Target, a TetR transcriptional regulator from Ligilactobacillus: MDEQKNKDRIMQVAIELFQEKGPKFTMDELASALKMSKKTLYVYFTDKEDLFHHAVDHIFDSITDAKSKIITDETIELRERIIETLQVLPSQYRHVDFRQLYMLKDKYPRVYEHLSKRLESNWETTIELLEKGQREHVLRDFSIPVFKTIYESTLEHFFERDVLKANHISYPDALREVVEIIMNGISE

Starting design, a 63-residue minibinder: GSFSMAKLFMYAIAFILALLAQWIRDRGDDDDDDDDDDDDDDDDAEDAEELQKMAENFLEAVQ

Predicted structure:
Amino acid sequence: MDEQKNKDRIMQVAIELFQEKGPKFTMDELASALKMSKKTLYVYFTDKEDLFHHAVDHIFDSITDAKSKIITDETIELRERIIETLQVLPSQYRHVDFRQLYMLKDKYPRVYEHLSKRLESNWETTIELLEKGQREHVLRDFSIPVFKTIYESTLEHFFERDVLKANHISYPDALREVVEIIMNGISE
Amino acid sequence: GSFSMAKLFMYAIAFILALLAQWIRDRGDDDDDDDDDDDDDDDDAEDAEELQKMAENFLEAVQ
Repeated sequence: MDEQKNKDRIMQVAIELFQEKGPKFTMDELASALKMSKKTLYVYFTDKEDLFHHAVDHIFDSITDAKSKIITDETIELRERIIETLQVLPSQYRHVDFRQLYMLKDKYPRVYEHLSKRLESNWETTIELLEKGQREHVLRDFSIPVFKTIYESTLEHFFERDVLKANHISYPDALREVVEIIMNGISE
Repeated sequence: GSFSMAKLFMYAIAFILALLAQWIRDRGDDDDDDDDDDDDDDDDAEDAEELQKMAENFLEAVQ
């Protein structure tokens, strides 16, 4: 039997339900949308850590695929590919949102470890793209570690100090402006 | 744009946290009638509420 396909289906329906009803959707509503009992649903995911491992992989595989399509799309100019990739923030959450994820680390350490691993792995491809931009003279010579420090510290400050909420700026809008400021500074 | 990979990523984290919260709330209902001495059910309800608040924080950051 295709147990993995059923787990993927359950995750997709859960995502759709979350999009429709927000974070307060219930397991009863999920089971109803799947046209199965909660008992059957829990047969697929009998352990909460198994559920979260699969949910993390399902979501981050989709993000990784989307990022990979941008990185390899030769119809998009390299500068624009870099801009789009920088708006994917995989490693920033290890540094930026540690306080918000503190509870996971303490109470659900295996969940936190897996989420953190998936968050960290996405910087490698961004660094490779930045290095390509330098080699092709789309970007100036600059220290990638300094750039990464600036980028991560800025995003951490946005979450820590609540400055965006106080000024009615959405996080995606703030990130776009940070990327624009930095890219104007490092572009040839 | 209004669509970005950052927005998708924040949304994904919020979803994962919300799913955890709702799982904990539902599984905690299986034996919640023996809570006269502050057992694990109270801790699960607190964890679920905290996780839901975290999910809401990530969603608010997207807005």

The site was largely hydrophobic, with target F18, F52, I59 and F60 lying against the binder's first helix. The second helix touched target P23, K24, M103 and K107, among others. All structures and binding outcomes here were predicted by a computer model, not measured. Each trial mutated the baseline, meaning the best design so far, and was compared with it.

## Trial 1: positions 16 and 61

The binder was changed from I to A at position 16 and A to L at position 61. In the first helix, I16 had touched target V56, I59 and F60; in the second, A61 had touched target F159 and shared a backbone hydrogen bond with Y171. Predicted binding was about the same, and neither mutation was kept. A16 met target F52, while L61 made only faint contact.

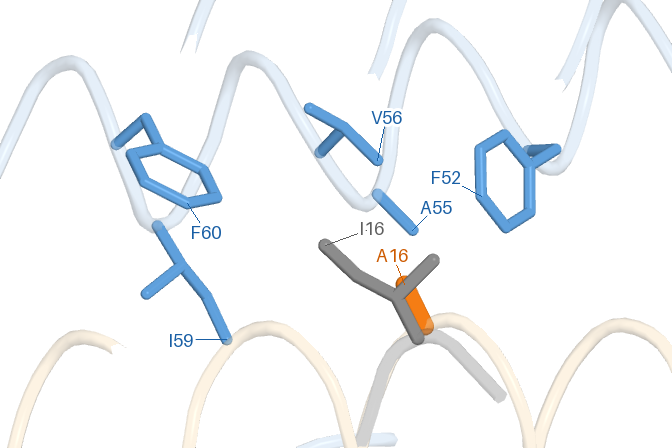
I to A at position 16 near target F52, V56, I59 and F60, with the old side chain gray, the new one orange and target residues blue. Here and below, any dashes link polar atoms that lie close in one sampled model; only those that persist from model to model count as bonds in the text.

## Trial 2: position 11

The mutation was Y to H at position 11, where the first-helix tyrosine had only grazed target F18. It was predicted to be harmless, and the baseline stood. Histidine also grazed F18, suggesting that neither polar ring contributed much.

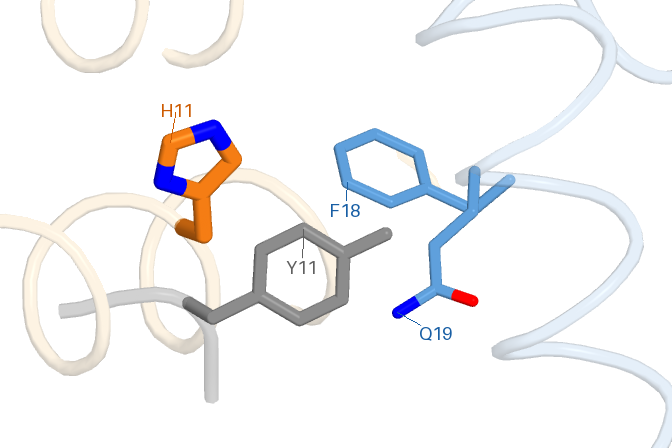
Y to H at position 11, beside target F18 and Q19.

## Trial 3: positions 22 and 52

Q to W at position 22 was paired with Q to Y at position 52. First-helix Q22 had hydrogen-bonded to the backbone of target P23 and touched F25 and M27, while second-helix Q52 had rested on target K24. Computed binding went down sharply, and both were discarded. No reliable bound arrangement emerged, so crowding of this target loop by two large rings was only a possible explanation.

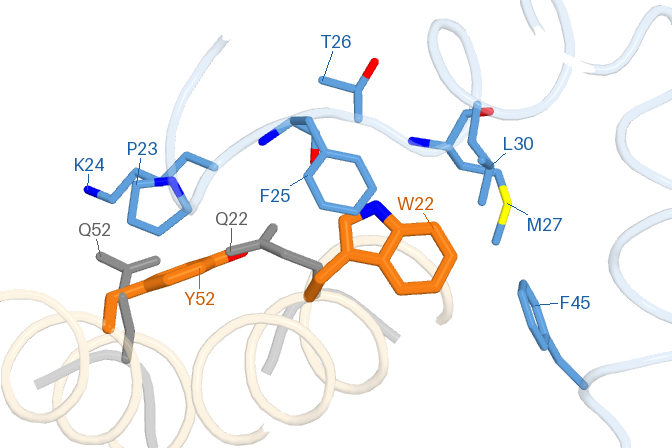
Q to W at position 22 and Q to Y at position 52, with target P23, K24, F25 and M27.

## Trial 4: position 57

N to S at position 57 altered a second-helix residue that had just brushed target Q100. Predicted binding hardly moved, and asparagine stayed. Serine formed a hydrogen bond to Q100, which perhaps did no more than replace bonds to water.

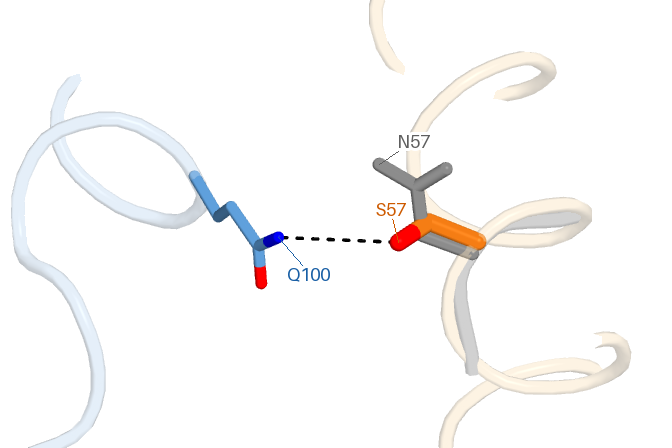
N to S at position 57, beside target Q100.

## Trial 5: position 52

Q to Y at position 52, where glutamine had touched target K24, was tried alone. The design was predicted to bind more weakly and was dropped. Tyrosine reached target P23 as well as K24, so the contacts did not explain the decline. The larger loss in trial 3 suggested that W22 had added harm of its own.

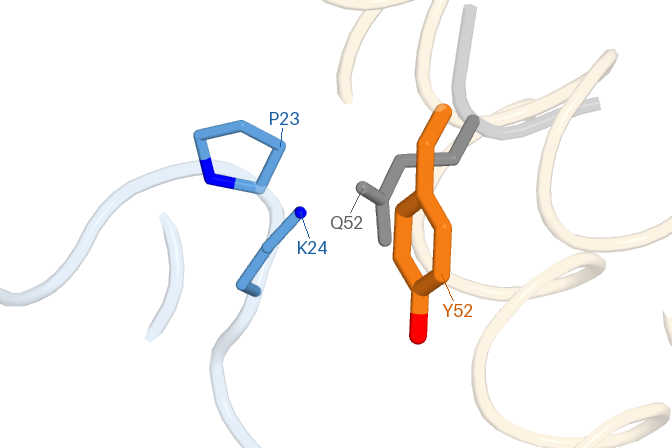
Q to Y at position 52, with target P23 and K24.

## Trial 6: positions 9 and 20

The first helix received F to W at position 9 and L to R at position 20. F9 had touched target F60, P90 and L119, and L20 had lain against target F52 and Y108. Predicted binding was far weaker, and the baseline stood. The binder could not be placed with confidence. Added bulk, a charge in a hydrophobic patch, or both could have been responsible.

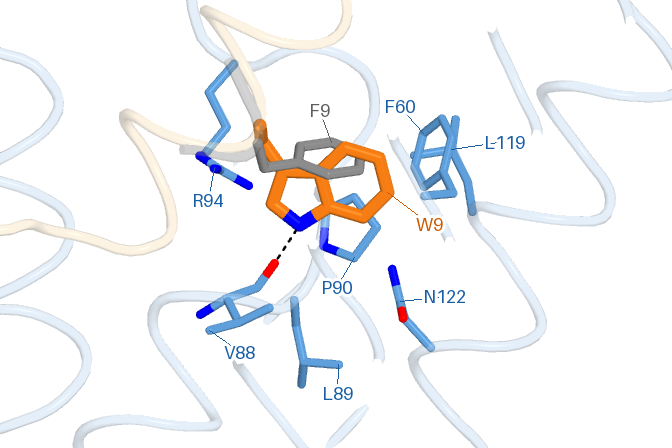
F to W at position 9, with target F60, P90 and L119.

## Trial 7: positions 6 and 26

A to L at position 6 accompanied D to Y at position 26, at opposite ends of the first helix. A6 had shared a backbone hydrogen bond with target Q87; D26 had formed a salt bridge with target K38 and a hydrogen bond with Y42. Computed binding stayed about level, and neither was adopted. L6 met target Y171 and L175, and Y26 lay against target M27, K38 and Y42. Nonpolar packing may have offset the lost polar bonds.

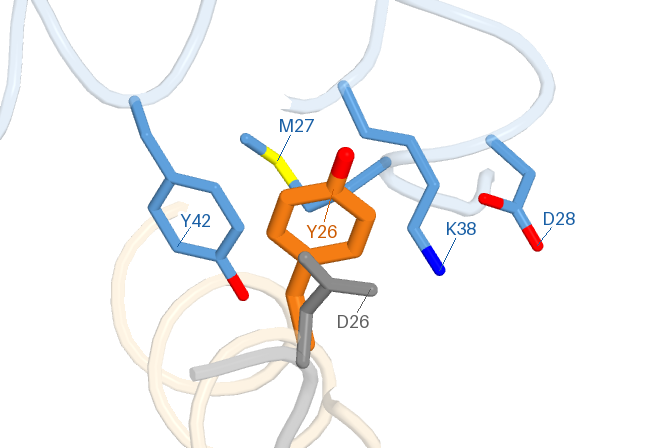
D to Y at position 26, among target M27, D28, K38 and Y42.

## Trial 8: position 11

Y to F at position 11 removed the hydroxyl from the ring that had skimmed target F18. This design was predicted to bind more tightly and became the baseline. F11 settled against target I15, F18, Q19 and I59. Without a polar group, which is costly to bury, the ring probably sat more easily in this mostly hydrophobic patch.

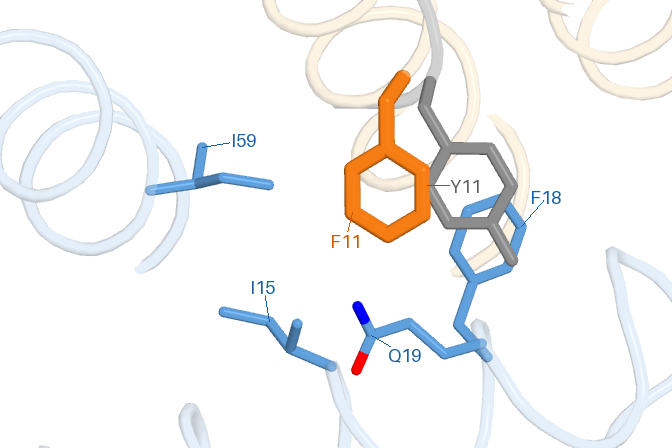
Y to F at position 11, with target I15, F18, Q19 and I59.

## Trial 9: position 15

One helical turn along, F to L at position 15 replaced a ring touching target A14, I15, F18 and I59. Computed binding went down, so phenylalanine remained. Leucine no longer reached target A14, and binder F11 lost target I59. The smaller side chain probably underfilled the patch they shared.

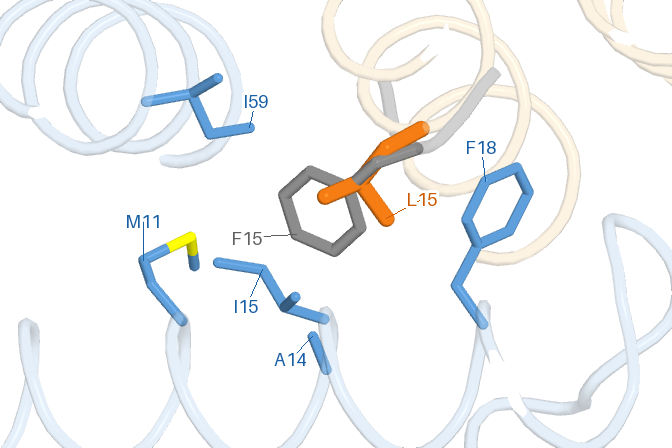
F to L at position 15, with target A14, I15, F18 and I59.

## Trial 10: position 20

Next came L to Y at position 20, where leucine had met target F52 and Y108. The mutation was predicted to be harmful and was not kept. Tyrosine retained both contacts and added target K48, but binder Q52 and A55 lost target P23. The larger ring may have shifted the binder's seating.

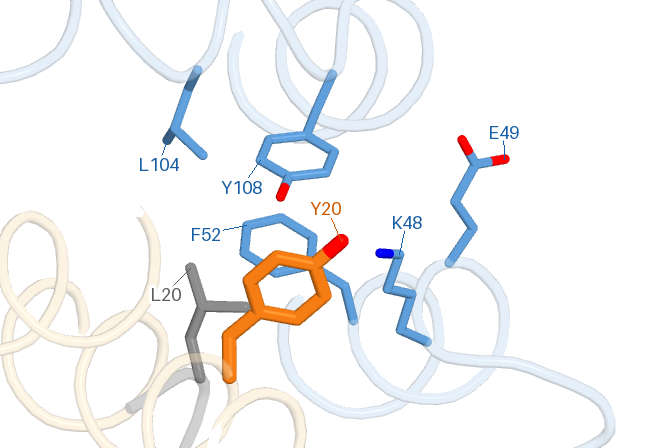
L to Y at position 20, near target K48, F52 and Y108.

## Trial 11: position 11

F to W at position 11 enlarged the ring lying against target I15, F18, Q19 and I59. Predicted binding was weaker, and F11 stayed. Tryptophan touched the same residues, but binder A14 lost target F18 and binder L20 lost target Y108, suggesting that its bulk disturbed the helix's fit.

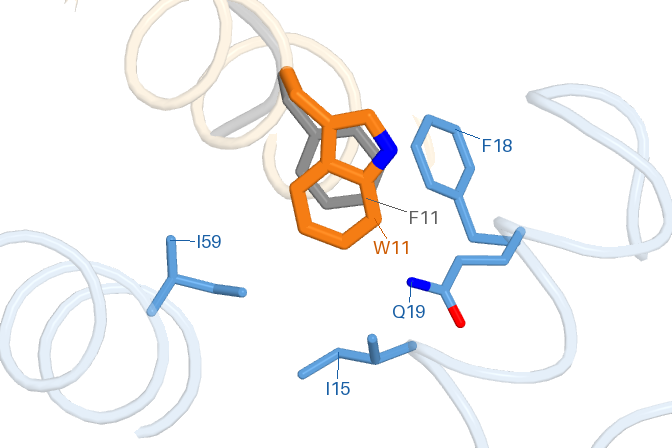
F to W at position 11, among target I15, F18, Q19 and I59.

## Trial 12: positions 12 and 47

A to I at position 12 was combined with D to I at position 47. First-helix A12 had touched target I59 and F60; second-helix D47 had made a salt bridge with target K107 and a hydrogen bond with Y108. The design was predicted to bind much more weakly and was discarded. I12 met target I59 and I63, while I47 touched target M103, K107 and Y108 without either polar bond. Losing those bonds and crowding position 12 were both plausible causes.

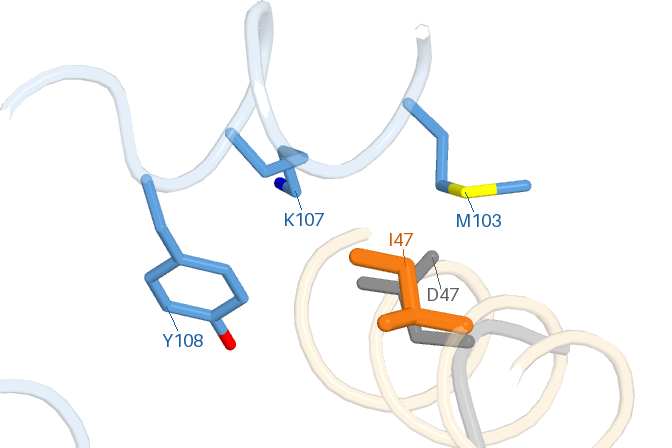
D to I at position 47, with the old binder overlaid on the new pose beside target M103, K107 and Y108.

## Trial 13: positions 16 and 31

I to A at position 16 returned, with D to I at position 31. I16 had touched target A55, V56 and I59, and D31, in the binder's loop, had formed a salt bridge with target K48. The pair was predicted to be harmless but was not carried forward. A16 again met target F52, and I31 had no stable partner. A new salt bridge from binder D30 to target K38 may have compensated.

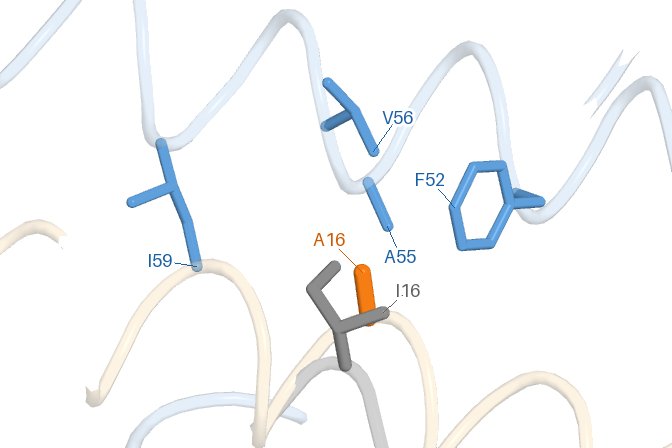
I to A at position 16, with target F52, A55, V56 and I59.

## Trial 14: position 20

L to V at position 20 shortened the side chain resting on target F52 and Y108. Computed binding went down, and leucine was retained. Valine touched target L51 and F52 but missed Y108. Together with the tyrosine result, this suggested that leucine's size and shape suited the spot.

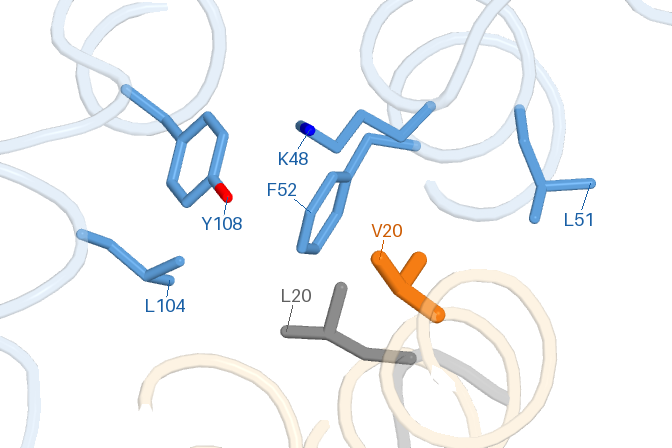
L to V at position 20, near target L51, F52 and Y108.

## Trial 15: position 12

A to G at position 12 removed a methyl group facing target I59 and F60. Predicted binding was essentially unchanged, and alanine stayed. Glycine scarcely reached I59, so the methyl apparently contributed little.

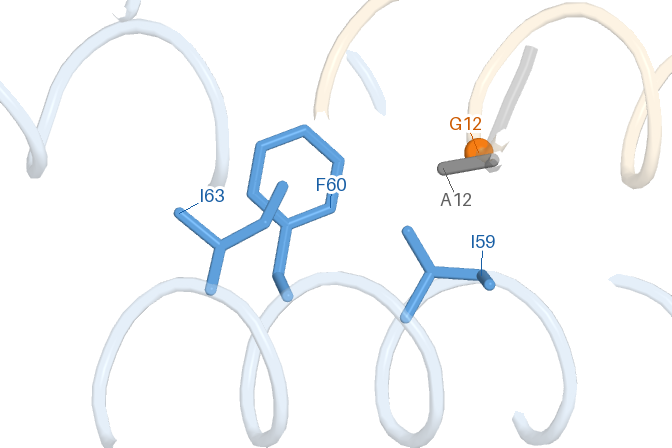
A to G at position 12, with target I59, F60 and I63.

## Trial 16: positions 9 and 52

F to Q at position 9 came with Q to E at position 52. In the baseline, F9 had touched target F60, I63 and Q87, and Q52 had touched target P23 and K24. Predicted binding was stronger, and both mutations entered the baseline. Q9 lay against target V88, L89 and L119 and hydrogen-bonded to the L89 backbone. E52 touched target K24 without a salt bridge. The new hydrogen bond or general attraction to the lysine could have helped, but neither mutation was tested alone.

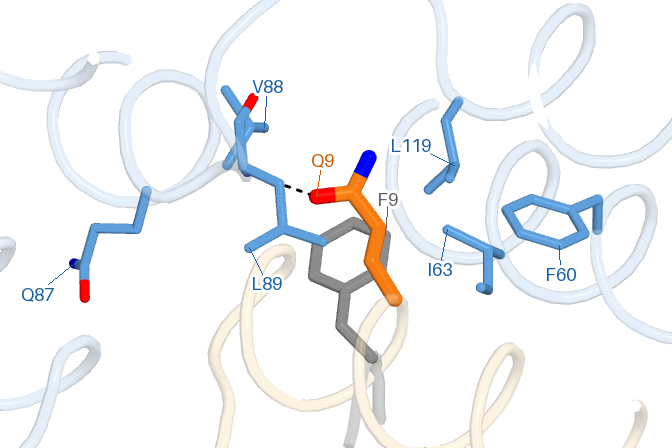
F to Q at position 9, with target F60, V88, L89 and L119.

## Trial 17: positions 5 and 54

M to L at position 5 was paired with M to I at position 54. First-helix M5 had touched target A66, K67 and V88 and shared a backbone hydrogen bond with Q87; second-helix M54 had touched target L101. Computed binding held roughly steady, and the baseline stood. L5 added target I70 and T85 but lost the hydrogen bond, while I54 moved to target Q100. These exchanges may have balanced out.

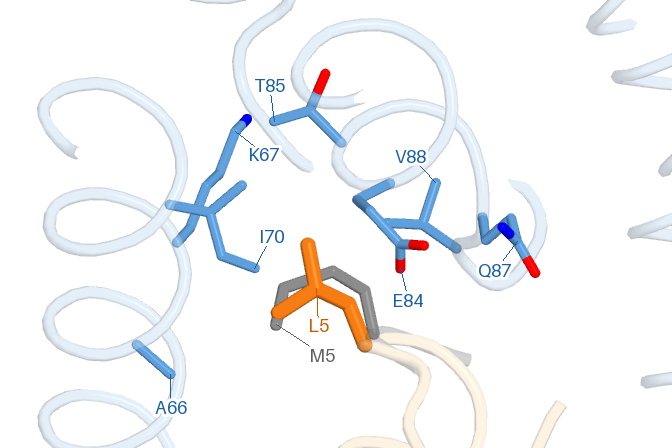
M to L at position 5, among target A66, K67, I70, T85, Q87 and V88.

## The resulting design and the target's preferences

The best design overall: GSFSMAKLQMFAIAFILALLAQWIRDRGDDDDDDDDDDDDDDDDAEDAEELEKMAENFLEAVQ

It carried Y to F at position 11, F to Q at position 9 and Q to E at position 52. Its predicted binding was far stronger than the starting design's, and its interface was modelled with confidence.

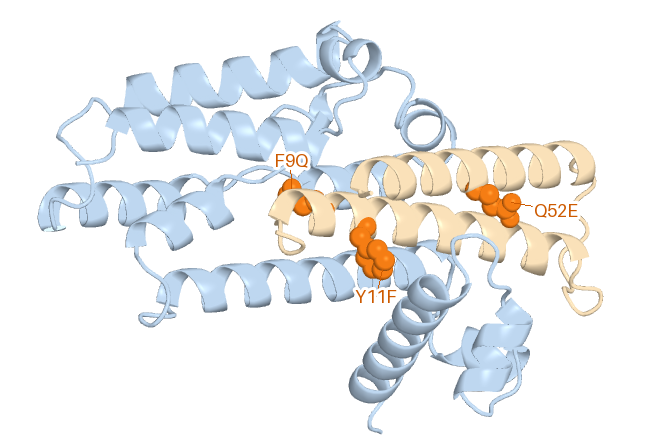
The final complex, with the target pale blue, the binder pale orange and side chains that differ from the start as orange spheres.

The predictions favored a closely fitted hydrophobic face on the binder's first helix: phenylalanine at positions 11 and 15 against target I15, F18 and I59, and leucine at position 20 against target F52 and Y108. Positions 12 and 16 tolerated smaller residues. Binder L19 and W23 also packed against target L51 and F52 but were never varied.

Around this face, the predictions favored polar side chains with suitable partners, although the evidence came from paired mutations. These were glutamine at positions 9 and 22 for target loop backbones, aspartate at 47 for target K107 and Y108, and glutamate at 52 beside target K24.

The predictions argued against polar or oversized rings at position 11, leucine at 15, tyrosine or valine at 20, and tyrosine at 52. The largest predicted losses came from pairing binder W22 with Y52, W9 with R20, and I12 with I47.